# Mutations in a minibinder directed at a Psychromonas activator of HSP90 ATPase

Target sequence: MVSEVSQRISANRQLTSKERFLQKLSIKQSIVINAPAHAIYQALTRSEQIPLYFPIKLVISKWRVGESVEYKGEINGLPFTDYGVIEKLVPNVCYQYRYWSDNHGTQQCAESYVTICYQLQVVNHQVTRLLMTQDNLVSEEMLTVMDEIVWPQLLTALKNHVQANYLKSQITVAL

Starting binder sequence: RKYVRELLPYLFFFFERDPDDGDEEIAFVEELLADADDDDDDDDDRELLEEILREMREIQREQRRRRR

The two are predicted to dock like this:
């Protein structure tokens, strides 16, 4: 298990300095969730649900396109904020925002924003595929860590939350 | 280079879910700390990483003590 990230980094093609300067790095991952699209969309866009599966404490938003969404968290008691702008809100289909975090160690400017997009593809009435994309990553090292270690665990946490929450609601209805 | 802090909320979140099985998260923070020592401009990041690592080790030790 040791060096798995290093092994995958070494497999990447080396880029010239100009190519690295102009390259826009991105991640795409998908996960199949045993729940309808509306249950997933609610977990992604309801302020009270997000902290249950994502490492933040509070979400503040009016949930309108073009307006802010702030994700506030803590690292061992030290607060941070992801300052976001909602770009797309298509009910049960798509949620996209861009953000900058005061925890990233970068200047807050247009080039420092990262875009996250969640798209929902209905497989059937109780199964949905979620596609996540993250654009504008700062380096190939960060891309590898986010792609191989962080996002798989975040998507699994989201899946587990949604399925448990939906199953609970279905048990109530069946009675 | 300065994106070390971006990873910490995720690493700590995964660690808190199962501290007994958190050796990989601890090792990753140790690796981040070693990288921070190579960059003099990141003294604040080094202190944060050292504090986080100390807390993770203490949480893991306490969890193992309570279970055994």
């Amino acid at each position: 298990m040791v060096s798995e990230v290093s092994q995958r980094i070494s497999a990447n093609r080396q880029l010239t300095s100009k190519e690295r300067f102009l390259q826009k790095l991105s991640i795409k991952q998908s996960i199949v969730i045993n729940a309808p699209a509306h249950a997933i969309y609610q977990a992604l866009t309801r302020s009270e649900q997000i902290p249950l599966y994502f490492p933040i404490k509070l979400v503040i938003s009016k949930w309108r396109v073009g307006e802010s969404v702030e994700y506030k968290g803590e690292i061992n008691g030290l607060p941070f904020t992801d300052y976001g702008v909602i770009e797309k809100l298509v009910p049960n289909v798509c949620y996209q925002y861009r953000y900058w975090s005061d925890n990233h160690g970068t200047q807050q400017c247009a080039e420092s924003y990262v875009t996250i997009c969640y798209q929902l593809q209905v497989v059937n009435h109780q199964v949905t595929r979620l596609l996540m994309t993250q654009d504008n990553l700062v380096s190939e090292e960060m891309l590898t860590v986010m792609d191989e270690i962080v996002w798989p665990q975040l998507l699994t946490a989201l899946k587990n939350h949604v399925q448990a929450n939906y199953l609970k609601s279905q048990i109530t209805v069946a009675l | 280079r300065k994106y070390v802090r971006e990873l910490l909320p995720y690493l700590f979140f995964f660690f808190e879910r199962d501290p007994d099985d958190g050796d990989e998260e601890i090792a990753f923070v140790e690796e981040l700390l070693a990288d921070a020592d190579d960059d003099d401009d990141d003294d604040d990041d080094r202190e944060l990483l050292e504090e986080i690592l100390r807390e993770m080790r203490e949480i893991q030790r306490e969890q193992r003590r309570r279970r055994r």

The target is the activator of HSP90 ATPase from Psychromonas sp. Urea-02u-13, possibly a single domain of it, and the binder is a 68-residue protein with three helices. All structures and effects on binding described here are computed estimates, not experimental measurements.

In the starting model, binder helix 1 lies across a largely hydrophobic target surface that includes Tyr53, Phe54, Pro55, Ile75, Phe80 and a helical stretch from Met142 to Leu154. The binder's N-terminal end sits by the target loop containing Asn103 and His104. Binder helix 2 reaches target Val145, and helix 3 reaches Ile75 and Asn76. Each candidate is made from, and compared with, the best design so far, called the reference. All mutations are in the binder.

## Helix 1 and the surrounding contacts

The first candidate, R17I, is predicted to bind less well than the reference. Binder Arg17, in helix 1, only grazes target Ala157, and with isoleucine there the binder cannot be placed reliably on the target. So slight a contact does not explain the loss, although a β-branched, hydrophobic residue may suit this helical position less well than arginine. The starting design remains the reference.

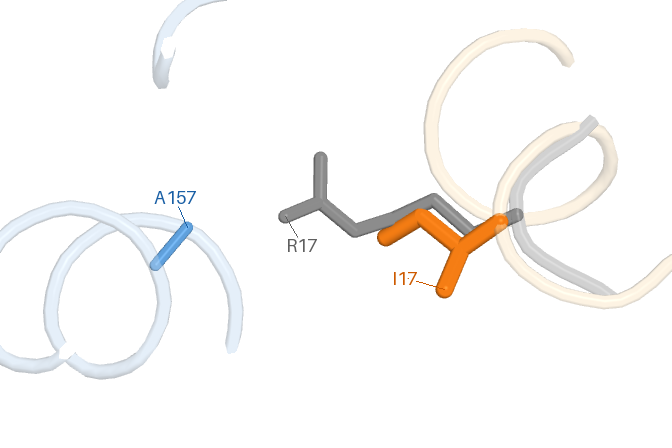
The R17I site beside target Ala157, with the old side chain in gray, the new one in orange and target residues in blue. Here and below, any dashes link polar atoms that lie close in one sampled model; a bond that most other predictions lack is treated as absent in the text.

With F13Q/I52V, the binder is expected to bind much less tightly. In the reference, binder Phe13 in helix 1 rests against target Tyr53, Phe54 and Pro55, while Ile52 in helix 3 meets Ile75 and Asn76. The candidate yields no trustworthy bound structure. Exchanging an aromatic ring for a polar amide against this cluster of rings is the more drastic change and a plausible cause, but the pair does not separate the effects. Neither mutation is kept from this candidate.

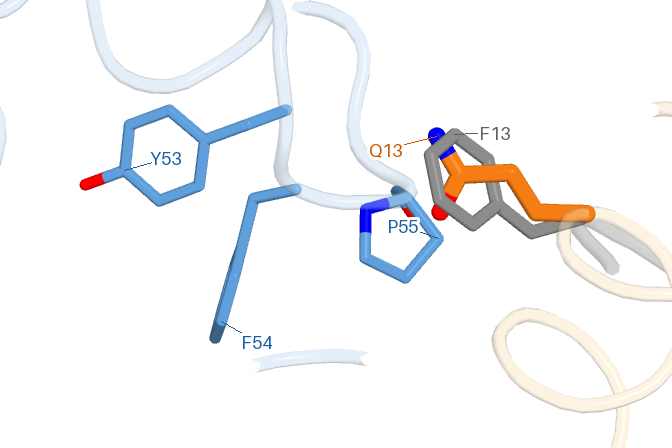
The F13Q site with target Tyr53, Phe54 and Pro55.

Relative to the reference, E6Y/E55T gives better predicted binding. Binder Glu6, in helix 1, hydrogen-bonds to target His104 and touches both it and Met142. Tyr6 keeps contact with those residues, reaches Met146, and instead hydrogen-bonds to Tyr99 and Gln134, with a main-chain bond to Asn103. Tyrosine appears well matched to this mixed pocket, offering a ring to the methionines and a hydroxyl to the polar groups. In helix 3, Glu55 only brushes target Asn76, whereas Thr55 hydrogen-bonds to it. Either change could contribute, and both enter the reference.

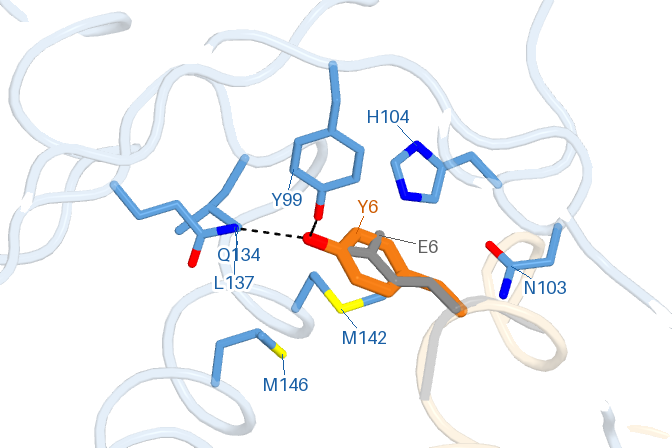
The E6Y site with target Tyr99, Asn103, His104, Gln134, Met142 and Met146.

The pair K2P/E25F also counts as a predicted gain. Binder Lys2, in the N-terminal loop, has only a marginal contact with target His104, and Pro2 has no persistent partner. In helix 2, the glancing contact of Glu25 with target Gln153 becomes a firm one with Phe25, although binder Tyr10 loses touch with Met146. The new ring may cover more of the target helix, and proline may stiffen the loop, but their shares are unknown. Both are carried forward.

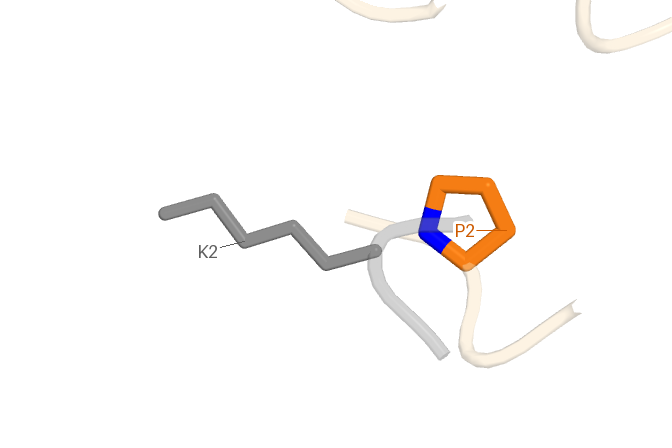
The K2P site, with no target residue near enough to be drawn.

## The flanking helices and the hydrophobic surface

With F28T, the binder is modelled as binding more tightly. Binder Phe28, in helix 2, contacts target Val145, while the smaller Thr28 contacts both Val145 and Ile149, and the binder shifts on the target. Binder Tyr3 gains a main-chain hydrogen bond to His104 and a contact with Ser139. Binder Tyr6 settles against Tyr99 but gives up its bond to Gln134, and Phe14 leaves Val150. The bulky ring may have been keeping helix 2 from seating well against these aliphatic residues. F28T joins the reference.

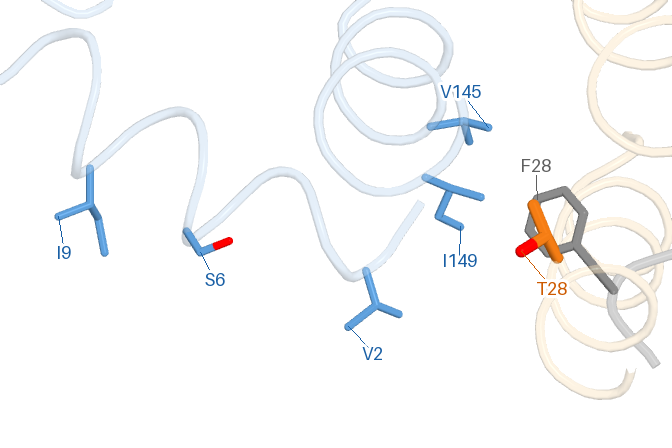
The F28T site with target residues including Val145 and Ile149.

Set against this reference, L48F is predicted to be worse. Binder Leu48, in helix 3, hardly reaches target Leu78, whereas Phe48 lies against both Leu78 and Ile75. Elsewhere, binder Pro2 gains contact with Gly105 and Tyr6 regains its bond to Gln134, but Tyr3 loses its main-chain bond to His104 and its contacts with His104 and Val138. The larger side chain may add local contact at the cost of the fit at the N-terminal loop. Leu48 is retained.

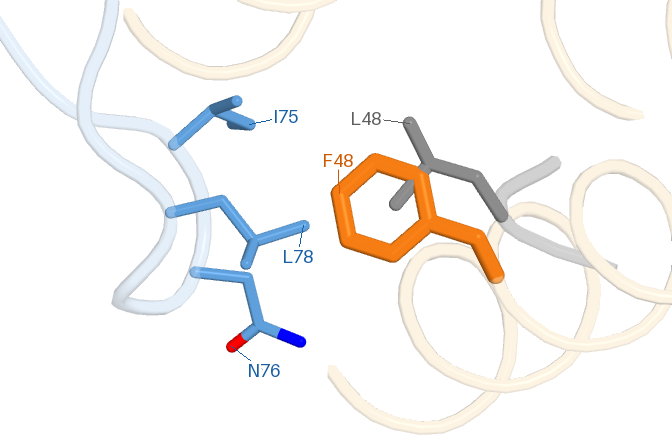
The L48F site with target Ile75, Asn76 and Leu78.

R1K/Y10N ranks as a large loss in predicted binding. Binder Arg1 forms a salt bridge with target Glu141, which Lys1 fails to maintain despite having the same charge. Binder Tyr10, in helix 1, spans target Phe54, Pro55, Val150 and Leu154, while Asn10 reaches only Val150. Binder Tyr3 also trades its hold on His104 and Val138 for contact with Glu141. A short polar side chain probably leaves the hydrophobic pocket underfilled, though the lost salt bridge may matter too. The reference is unchanged.

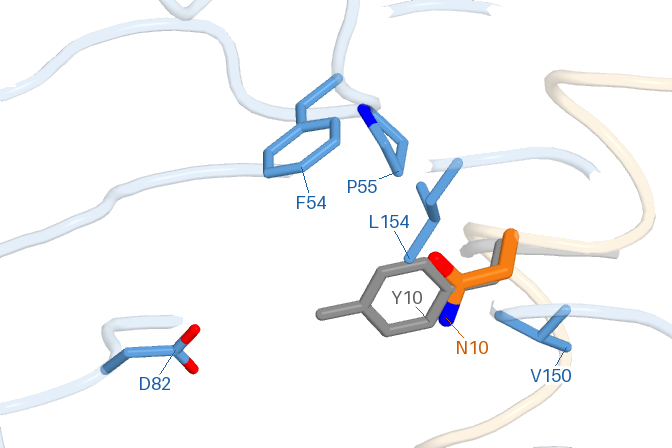
The Y10N site with target Phe54, Pro55, Asp82, Val150 and Leu154.

With I52Q, the binder is expected to bind far less tightly. Binder Ile52 sits against target Ile75 and Asn76, and Gln52 replaces that packing with a hydrogen bond to Asn76. Binder Tyr3 again leaves His104 and Val138, this time hydrogen-bonding to Glu141, and Pro2 touches Gly105. The result suggests that position 52 needs a nonpolar side chain against Ile75, and that a hydrogen bond is a poor substitute. The mutation is discarded.

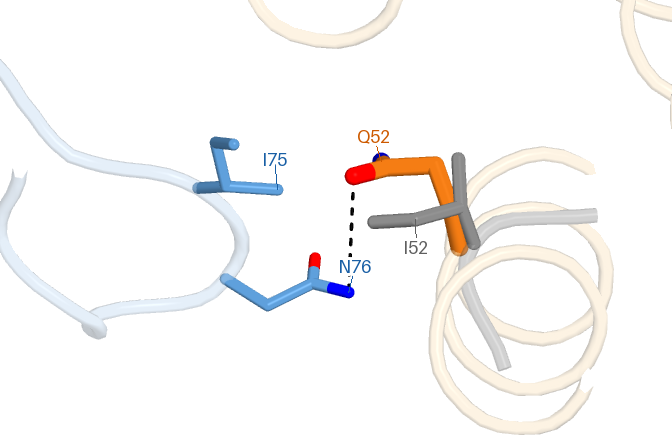
The I52Q site with target Ile75 and Asn76.

## The polar rim and the binder loops

Compared with the reference, D35N improves predicted binding. Binder Asp35, in helix 2, places a negative charge close to target Glu141. Asn35 is similar in size but neutral, and touches Glu141 only lightly. Since the only other change is a lost contact between binder Leu8 and target Ile75, relief of charge repulsion is the likely explanation. D35N is adopted.

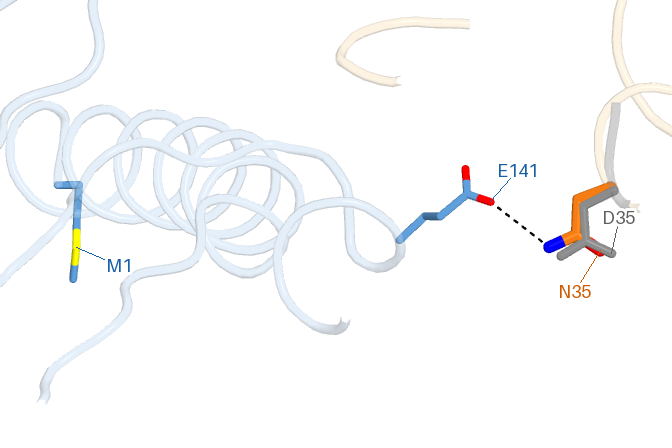
The D35N site with target Met1 and Glu141.

The same exchange at another position, D21N, is best described as neutral for predicted binding. Neither aspartate nor asparagine at this binder loop position has a lasting contact with the target. Elsewhere, binder Pro2 gains contact with Thr106 and Val138, and Tyr3 with Leu137, while Tyr6 loses Met142, Tyr10 loses Phe54 and Leu32 loses Glu141. Removing a negative charge seems to offer little when it has no opposing charge of the same sign nearby on the target. Asp21 stays.

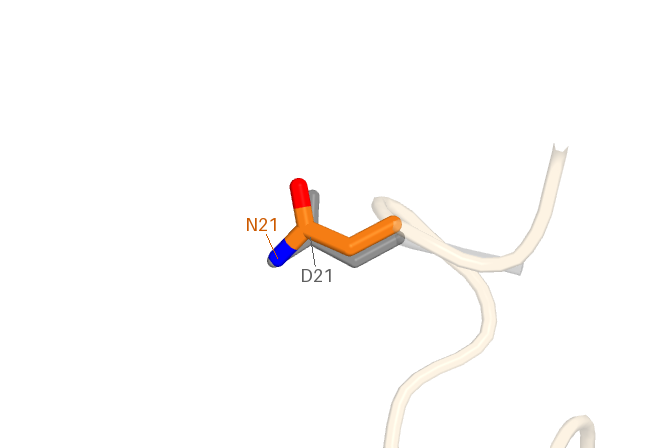
The D21N site, which has no target residue within drawing distance.

With Y3G/I52V, the binder is predicted to bind more tightly. Binder Tyr3 contacts target His104, Val138, Ser139 and Met142. Gly3 gives up this packing but preserves the main-chain bond to His104. Binder Pro2 now lies against Val138 and forms a backbone hydrogen bond to Ser139, and Arg5 hydrogen-bonds to Asn103. Glycine may let the loop settle closer to the target. Val52 loses contact with Asn76 but keeps the nonpolar contact with Ile75. Its presence in a favorable candidate points toward F13Q as the cause of the earlier F13Q/I52V loss, although the backgrounds differ. Y3G and I52V are both carried forward, with neither credited alone.

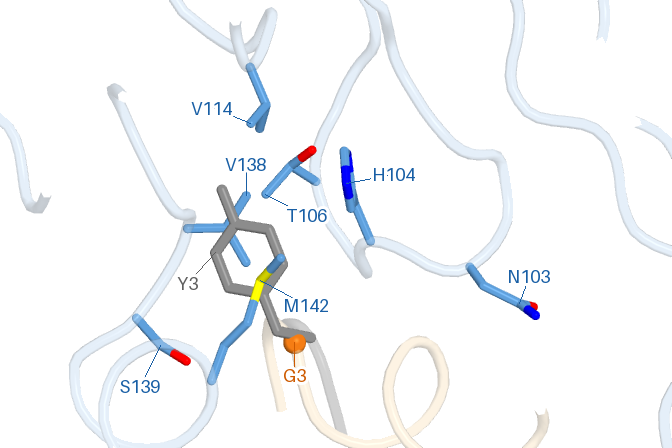
The Y3G site with target residues including Asn103, His104, Val138, Ser139 and Met142.

## Along helix 1

Against the updated reference, Y10F/F15V is far worse in predicted binding. Binder Phe10 keeps the contacts of Tyr10 with target Phe54, Pro55, Val150 and Leu154, and adds Met146. Position 15 has no stable target contact as either phenylalanine or valine. Binder Phe14 regains Val150 and Tyr6 bonds to Gln134, but Tyr6 loses its packing against Tyr99, and Pro2 detaches from Val138 and Ser139. The contacts at the mutated positions do not account for so large a drop, and the pair is not kept.

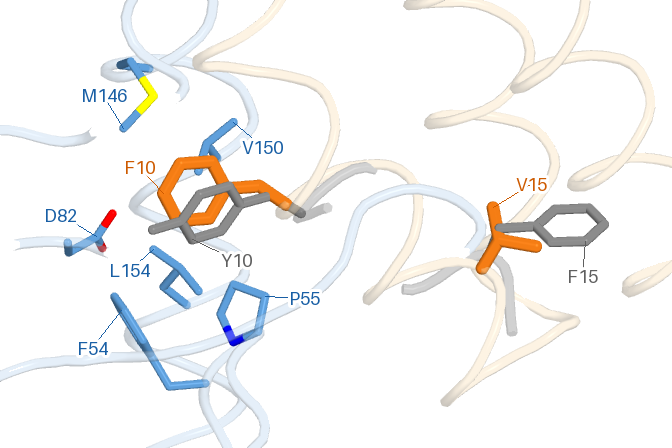
The Y10F/F15V candidate with target Phe54, Pro55, Asp82, Met146, Val150 and Leu154.

R5V/L11H is likewise a large predicted loss. Binder Arg5 lies along target Asn103 and hydrogen-bonds to it, while Leu11 lightly touches Val145, Ile149 and Val150. No reliable complex emerges for the candidate. Valine cannot form a side-chain hydrogen bond, and histidine brings a polar ring to an aliphatic surface, so either mutation could be responsible. The reference stands.

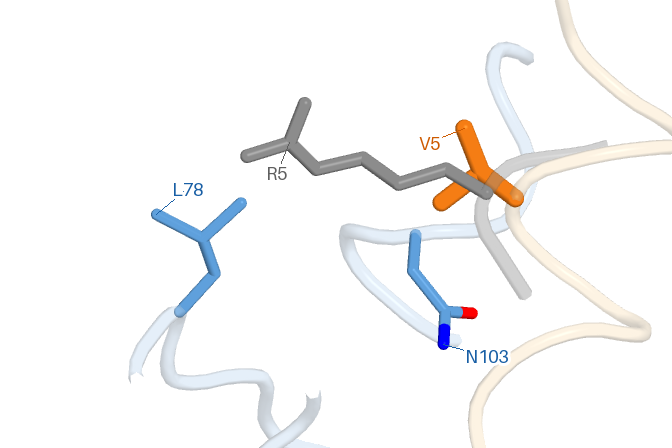
The R5V site with target Leu78 and Asn103.

With P9G, the binder is expected to bind less tightly. The ring of binder Pro9 fits against target Ile75 and Phe80, whereas Gly9 keeps only a trace of contact with Ile75. Binder Arg5 loses its bond to Asn103, Tyr10 loses Phe54 and Phe12 loses Ile75, although Tyr10 gains Met146 and Phe14 gains Val150. Proline is unusual within a helix, but here it seems to supply a compact hydrophobic surface and a rigidity that glycine lacks. Pro9 is retained.

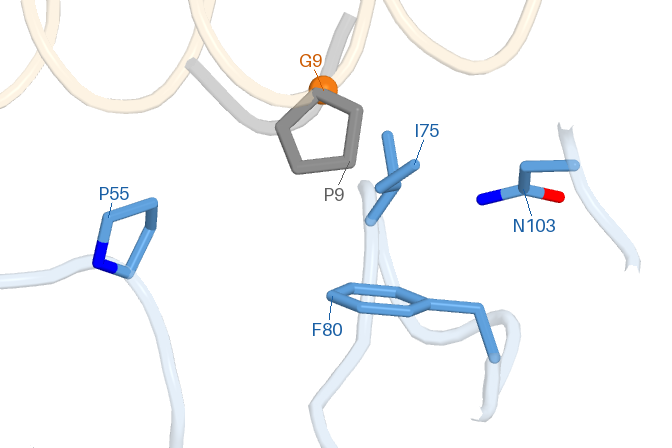
The P9G site with target Pro55, Ile75, Phe80 and Asn103.

Y10F alone is about equivalent to the reference in predicted binding. Binder Phe10 again preserves the contacts with target Phe54, Pro55, Val150 and Leu154 and adds Met146, while Phe14 gains Val150. The ring therefore appears to matter more than the hydroxyl. This result also implicates F15V, alone or in combination, in the loss seen with Y10F/F15V, perhaps because Phe15 supports the binder's own fold. The reference keeps Tyr10.

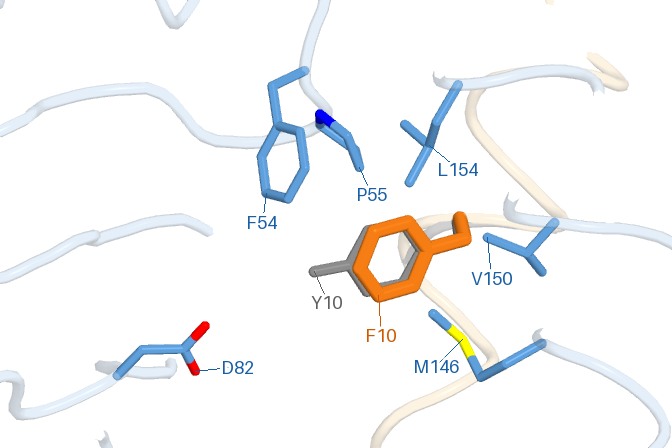
The Y10F site with target Phe54, Pro55, Asp82, Met146, Val150 and Leu154.

## The resulting interface

The best design overall is the Y3G/I52V candidate, which carries K2P/Y3G/E6Y/E25F/F28T/D35N/I52V/E55T relative to the start. Its predicted binding is far better than that of the starting design, and its interface is modelled with confidence.

Final binder sequence: RPGVRYLLPYLFFFFERDPDDGDEFIATVEELLANADDDDDDDDDRELLEEVLRTMREIQREQRRRRR

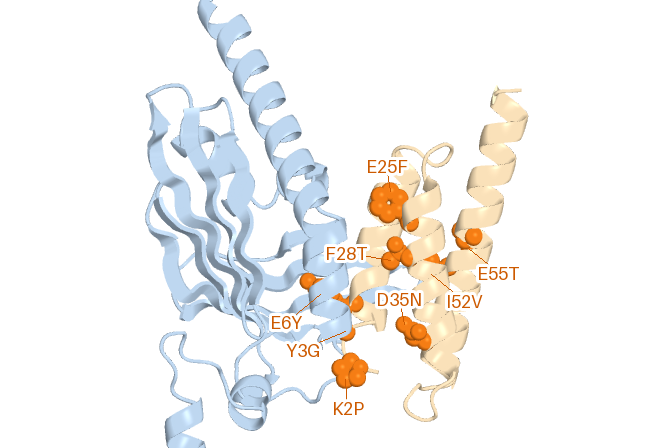
The whole final complex, with the target in pale blue, the binder in pale orange and side chains that differ from the start as orange spheres.

The predictions favor a binder whose first helix carries the interface with ring-shaped side chains. Binder position 10 suits tyrosine or phenylalanine against target Phe54, Pro55, Val150 and Leu154. Phe13 covers target Tyr53 through Pro55, and Pro9 fits against Ile75 and Phe80. Binder Tyr6 occupies the mixed pocket between Tyr99, His104 and the methionines, with Leu7 and Phe14 adding hydrophobic contact nearby.

Around this core, the favored design has a small residue at position 28 facing target Val145 and Ile149, and an aliphatic one at 52 facing Ile75. At position 35, neutral asparagine is preferred near Glu141, to which it hydrogen-bonds in the final model. Binder Phe25 against Ile149 and Gln153, Thr55 against Asn76, and the Pro2 and Gly3 backbone beside Ser139 and His104 also belong to this design, though each arrived as part of a pair. Arg1 and Arg5 supply polar contacts with target Glu141 and Asn103.

The predictions disfavor a negative charge beside target Glu141, phenylalanine at binder position 28 or 48, glycine at 9 and glutamine at 52. Paired mutations further suggest avoiding polar residues at 10, 11 and 13. Binder Phe15 and Arg17 appear worth preserving even though they make little or no contact with the target.